# Redesigning a nanobody against a Nitrososphaera regulator

The target is a winged helix-turn-helix transcriptional regulator from Nitrososphaera, possibly just one domain of it.

Target sequence: MKRDRRNFYPSLRVISKILRILLENPTITRTDLCQKAGLNYSRFLNHLDWLGQKGIIELKLDSCRVVVTLTKNGREFTMMLNQNNIR

Starting nanobody, numbered sequentially along the chain: QVQLQESGGGLVQPGGSLRLSCAASGTNFSMSGNGWYRQAPGKERELVASIYRTDTILYAESVEGRFTISRDNVKNTLYLQMNSLKPEDTAMYYCRDGRSGSWGQGTQVTVSS

Predicted complex (target, then binder):
Amino acid sequence: MKRDRRNFYPSLRVISKILRILLENPTITRTDLCQKAGLNYSRFLNHLDWLGQKGIIELKLDSCRVVVTLTKNGREFTMMLNQNNIR
Amino acid sequence: QVQLQESGGGLVQPGGSLRLSCAASGTNFSMSGNGWYRQAPGKERELVASIYRTDTILYAESVEGRFTISRDNVKNTLYLQMNSLKPEDTAMYYCRDGRSGSWGQGTQVTVSS
Repeated sequence: MKRDRRNFYPSLRVISKILRILLENPTITRTDLCQKAGLNYSRFLNHLDWLGQKGIIELKLDSCRVVVTLTKNGREFTMMLNQNNIR
Repeated sequence: QVQLQESGGGLVQPGGSLRLSCAASGTNFSMSGNGWYRQAPGKERELVASIYRTDTILYAESVEGRFTISRDNVKNTLYLQMNSLKPEDTAMYYCRDGRSGSWGQGTQVTVSS
């Protein structure tokens, strides 16, 4: 499925929050991730799409569920962000 | 040994522009994630802009649309173009190499009439 969102600019605060949750929860569904992040679902999906497009996260099938995981590049990116005073 | 040297800071009037540079040795910026951070007196250091690998760029909300991060891989140098500067941009600006975790010594930016 294609998205035609050439000018989406992710919020650094939202990105950092999602990535921190993914570090603490190595396999988590989209719904649980959205709930833990406390985000509007549409805003959450836009950020998730951005993260996927950048190769920071990937979707995997875990048993009979689709889960969100950090890629190797995503872990590197997250560690860069965590050392910058983002709570 | 990684060494980072910031330059390009100074005193400017509100609305002015500055371009910061961070020359790196002992690391390859093109294979890493890098960022500009700033720390105003009495405040915590905050991420201003980051670039990861080729095209993953993030800005703090307070600078989006005014600042542009870039990298010259031939010169192994990170840049921050700062336009439409405001007094609240006054801070010491630091370059950081994400792979090594190394910081530069910083360059002062002061925006005042």

All structures and outcomes here are a structural model's predictions, and none has been verified by experiment.

Round 1. The T54P variant showed a predicted loss of affinity. The binder's T54, in CDR2, had no steady contact with the target, yet with proline there the model could not place the binder confidently. Proline restricts the backbone and lacks an amide hydrogen, so it may have distorted the loop. The starting sequence remained the working design.

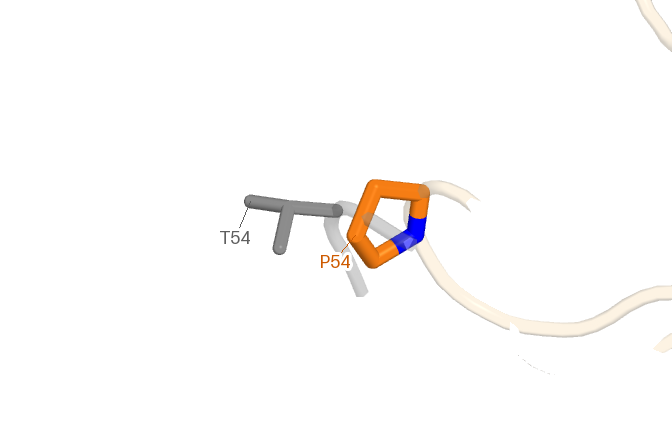
T54P, with the old side chain in gray and the new one in orange; target residues, blue in these close-ups, are too distant to appear here. Throughout, dashed lines are the polar contacts of just the one model drawn; the discussion ignores those that don't recur across predictions.

Round 2. The G33A variant was expected to roughly match the working design's affinity. G33, in CDR1, only grazed the target's M80, and the alanine version had no reliable pose to inspect. One extra methyl group apparently did little, and the change was not kept.

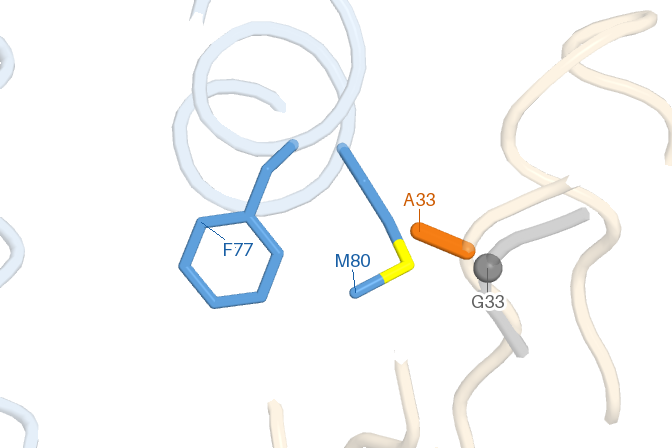
G33A beside the target's F77 and M80.

Round 3. With Y52F+R53F in place, predicted binding was weaker than for the working design. In CDR2, Y52 had lain against the target's N73, E76 and F77, hydrogen bonding to E76 and the N73 backbone, while R53 formed a salt bridge with E76. Phenylalanine can supply neither polar interaction, which may explain the loss. The new pose was uncertain and neither change could be blamed alone, and both were dropped.

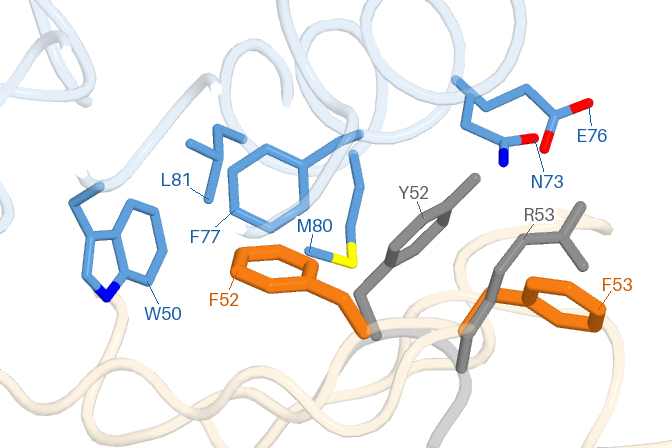
Y52F+R53F laid onto the earlier pose, near target residues including N73, E76 and F77.

Round 4. After Y52H+T56Y, the binder was predicted to hold the target more loosely than the working design did. Histidine shortened the reach of position 52, while tyrosine added bulk where the binder's T56 had nestled against the target's W50, K54 and F77. Either could have spoiled the fit, but no dependable pose emerged, and the pair was discarded.

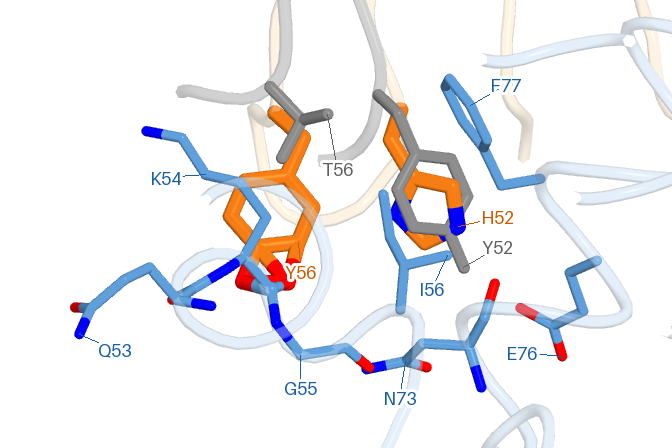
Y52H+T56Y, with target residues including K54, N73, E76 and F77.

Round 5. G33F brought a large predicted gain in affinity. Where glycine had just brushed the target's M80, the new ring pressed against F77, M80 and L81, probably covering a hydrophobic patch that alanine was too small to fill. The binder's E44 also gained a salt bridge to the target's R87, and its R53 came against N73. This became the working design.

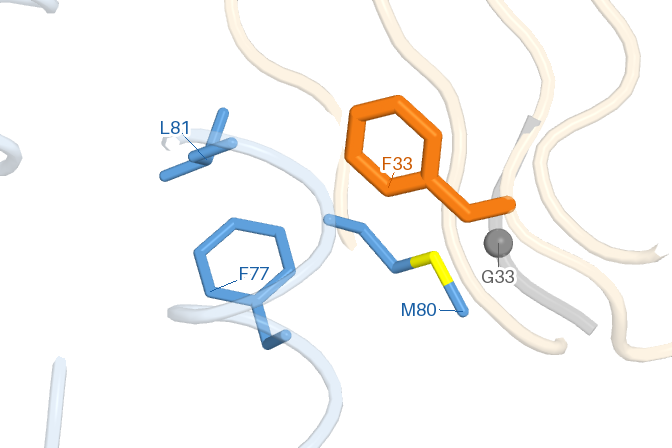
G33F with the target's F77, M80 and L81.

Round 6. The Y52L variant was expected to lose affinity. Leucine touched the target's N73 and F77 but gave up both of tyrosine's hydrogen bonds, and the pose shifted. The binder's F33 moved from L81 toward E76, its Y37 met M80, and its R53 traded contact with N73 for a salt bridge to E76. The E44 salt bridge disappeared. In this setting the gains apparently did not cover the losses, so Y52 stayed.

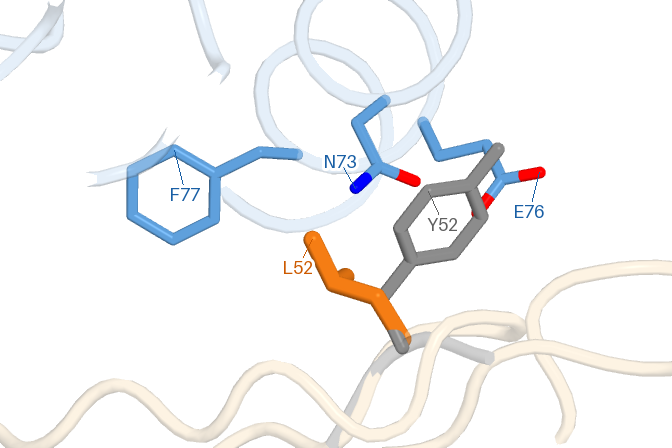
Y52L near the target's N73, E76 and F77, with the old binder laid onto the new pose.

Round 7. With G98I in place, modelled binding was far weaker than for the working design. The CDR3 glycine had scarcely reached the target's M80. Isoleucine made proper contact with it, but the binder's F33 lost touch with L81. The branched side chain may have crowded that patch or strained a loop that needed glycine's flexibility. It was not kept.

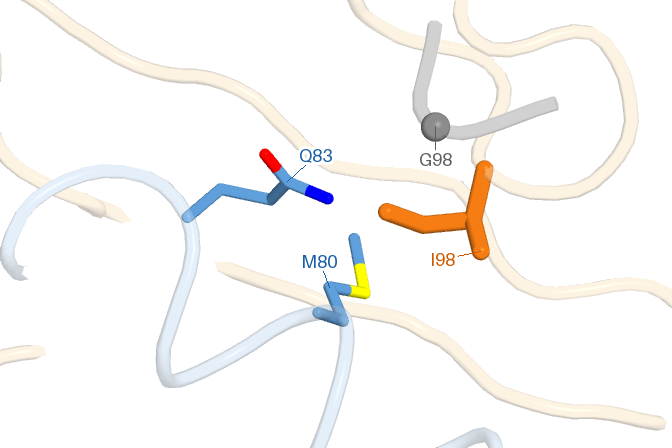
G98I beside the target's M80 and Q83.

Round 8. After R96W, the binder was predicted to grip the target more tightly than the working design did. R96, in CDR3, had hydrogen bonded to the target's Q83 and N84, whereas tryptophan made no steady contact at this stage. The contacts therefore did not explain the gain. R96W joined G33F in the working design.

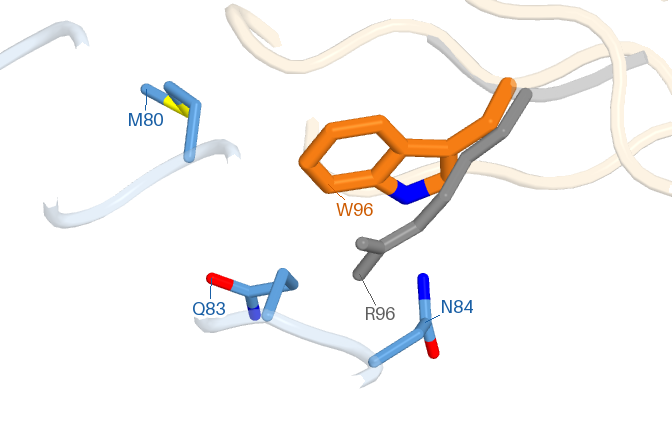
R96W with the target's M80, Q83 and N84.

Round 9. Y52L, now tried alongside W96, gave a predicted gain in affinity. Leucine again kept to the target's N73 and F77, surrendering the hydrogen bonds and a contact with I56, and again the pose shifted. The binder's F33 left F77 and L81 for E76 and M79, while its Y37 left N84 and hydrogen bonded to the M80 backbone. Only R96W distinguished this from round 6, so the value of leucine seemed to depend on position 96, perhaps because tryptophan suited the shifted pose. The change was carried forward.

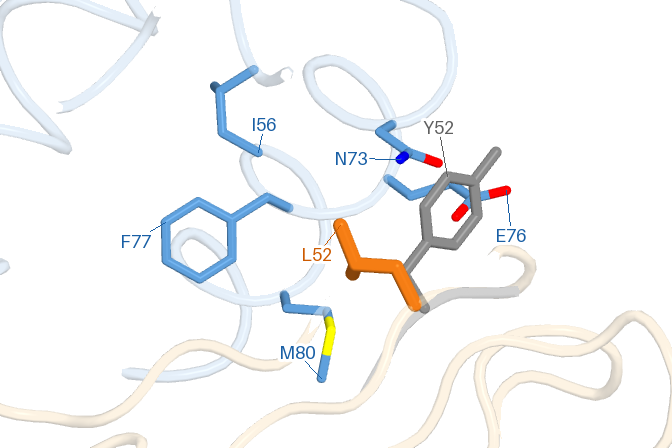
Y52L near the target's I56, N73, E76, F77 and M80, with the old binder laid onto the new pose.

Round 10. The F33Q variant was expected to lose much of the working design's affinity. F33 had been resting on the target's E76, M79 and M80, and with glutamine the model found no trustworthy placement. A flexible, polar side chain was probably a poor substitute for a flat ring against two methionines. F33 stayed.

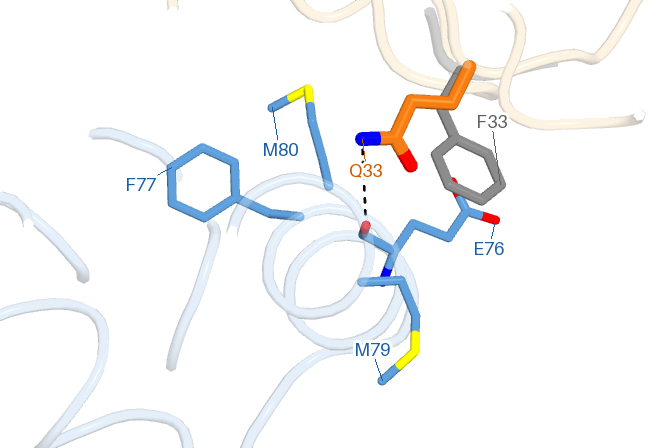
F33Q among the target's E76, F77, M79 and M80.

Round 11. With F33Y+L58I in place, predicted binding was stronger than for the working design. Tyrosine kept the target's E76 and M80 as neighbors but not M79. In CDR2, isoleucine touched the same W50, K54, I56 and F77 as leucine had. The binder's T56 gained contact with K54 and the backbone of its I57 hydrogen bonded to that lysine, while R53 lost a backbone hydrogen bond to E76. A snugger fit around K54 may have helped, though neither change was tested alone. Both entered the working design.

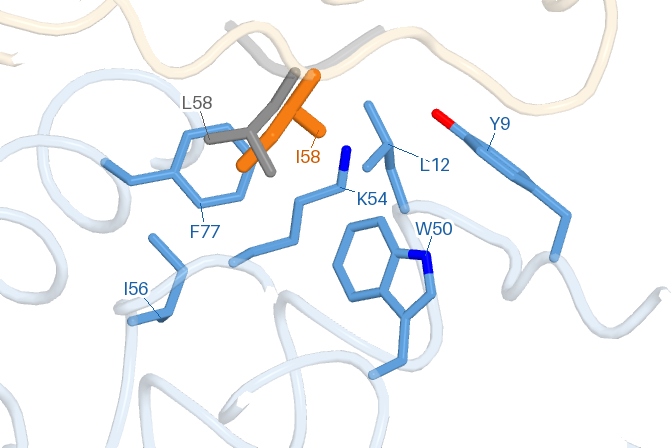
L58I, with target residues including W50, K54, I56 and F77.

Round 12. After Y33H, the binder was predicted to hold on far more loosely than the working design. Histidine touched the same target residues as tyrosine, E76 and M80, so the contact pattern offered no explanation. Its smaller, more polar ring may have buried the methionine less well, in keeping with the glutamine result. Y33 was retained.

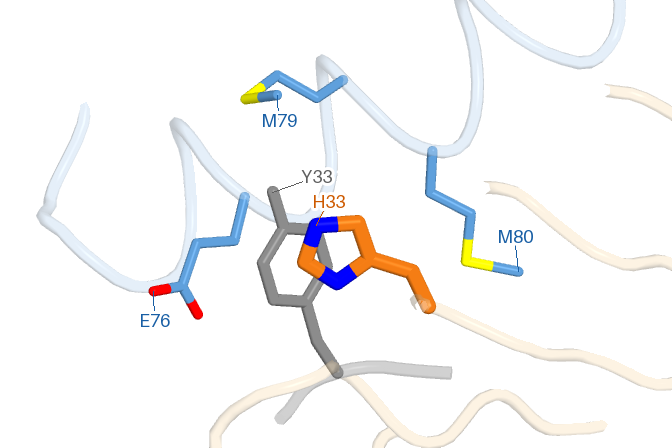
Y33H beside the target's E76, M79 and M80.

Round 13. L52Y produced a large predicted loss of affinity. The binder's L52 had sat against the target's N73 and F77, and restoring the original tyrosine left the pose uncertain. The shifted interface probably no longer had room for the larger ring that had served well earlier. Leucine stayed.

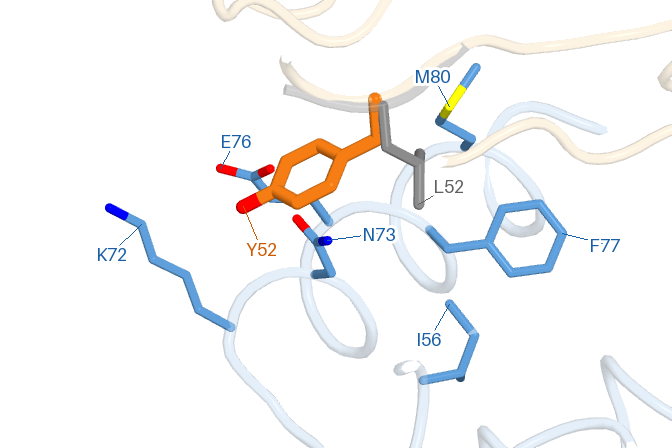
L52Y laid onto the earlier pose, near target residues including N73, E76 and F77.

Round 14. The T54G variant was expected to keep about the same affinity as the working design. By now the binder's T54 touched and hydrogen bonded to the target's N73. Glycine lost this contact, but the backbone of neighboring R53 picked up a hydrogen bond to N73, which may have compensated. The change was not adopted.

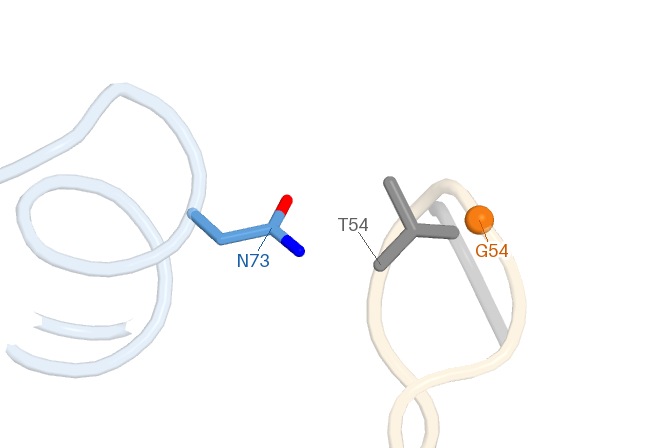
T54G next to the target's N73.

Round 15. With R53G in place, computed binding was far weaker than for the working design. The change removed the binder's salt bridge to the target's E76, and no convincing pose remained. This suggested that the charge pair was an anchor, consistent with round 3, although glycine might also have loosened the loop. R53 was kept.

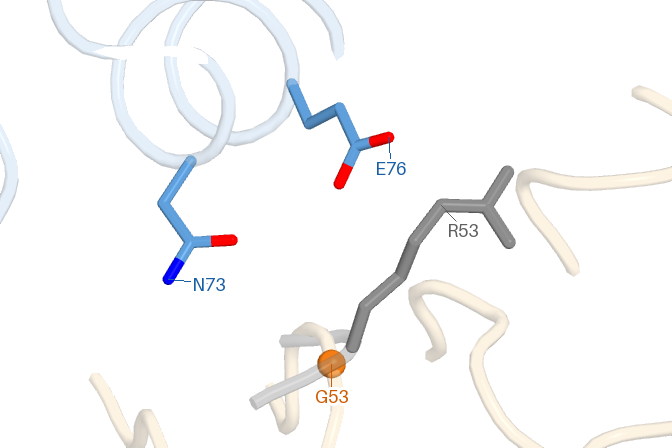
R53G laid onto the earlier pose, beside the target's N73 and E76.

Round 16. After T54E, the binder was predicted to hold on about as tightly as the working design. Glutamate made no steady contact in place of threonine's bond to the target's N73. The binder's R53 again offered N73 a backbone hydrogen bond and also touched K72, while its T56 lost contact with K54. These exchanges seemed to cancel out, and T54 stayed.

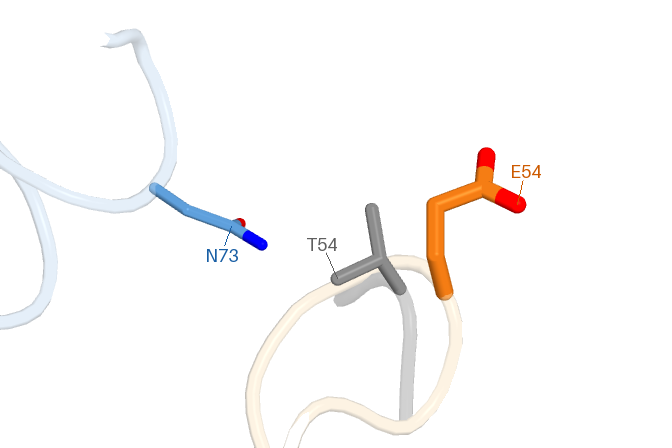
T54E next to the target's N73.

The best design overall came from round 11 and carried G33Y+Y52L+L58I+R96W. Its interface was modelled with confidence, and its predicted binding was far stronger than the starting nanobody's.

Final sequence: QVQLQESGGGLVQPGGSLRLSCAASGTNFSMSYNGWYRQAPGKERELVASILRTDTIIYAESVEGRFTISRDNVKNTLYLQMNSLKPEDTAMYYCWDGRSGSWGQGTQVTVSS

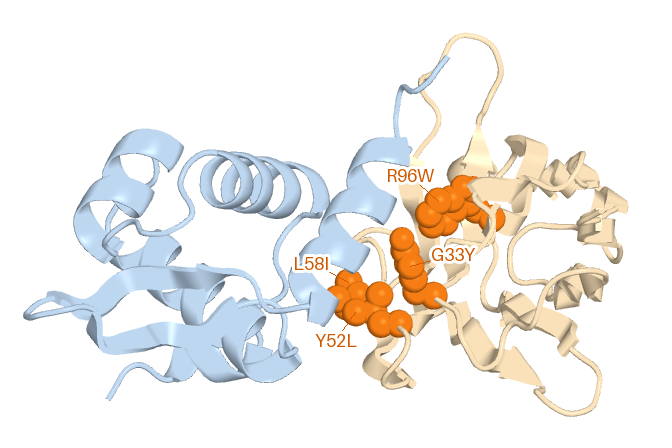
The final complex, with the target in pale blue, the binder in pale orange and the side chains that differ from the start as orange spheres.

Against this target, the predictions favored covering the helical face around F77 and M80 while pairing a positive charge with E76. Binder position 33 did best with a large aromatic ring, phenylalanine or tyrosine, against M80, and position 53 with arginine facing E76. Position 52 favored the more compact leucine against N73 and F77, but only once tryptophan occupied position 96. In the final model, that tryptophan lay against M80 and Q83.

A branched hydrophobic side chain at binder position 58 sat against the target's W50, K54, I56 and F77. The framework contributed too, although these positions were never varied: Y37 and R45 hydrogen bonded to the target's backbone, and L47 touched L12, F77 and M80.

The predictions argued against glutamine or histidine at binder position 33, removing R53, restoring Y52 in the final setting, and replacing G98 with bulky isoleucine. Position 54 tolerated glycine and glutamate, but proline was disfavored in the starting design.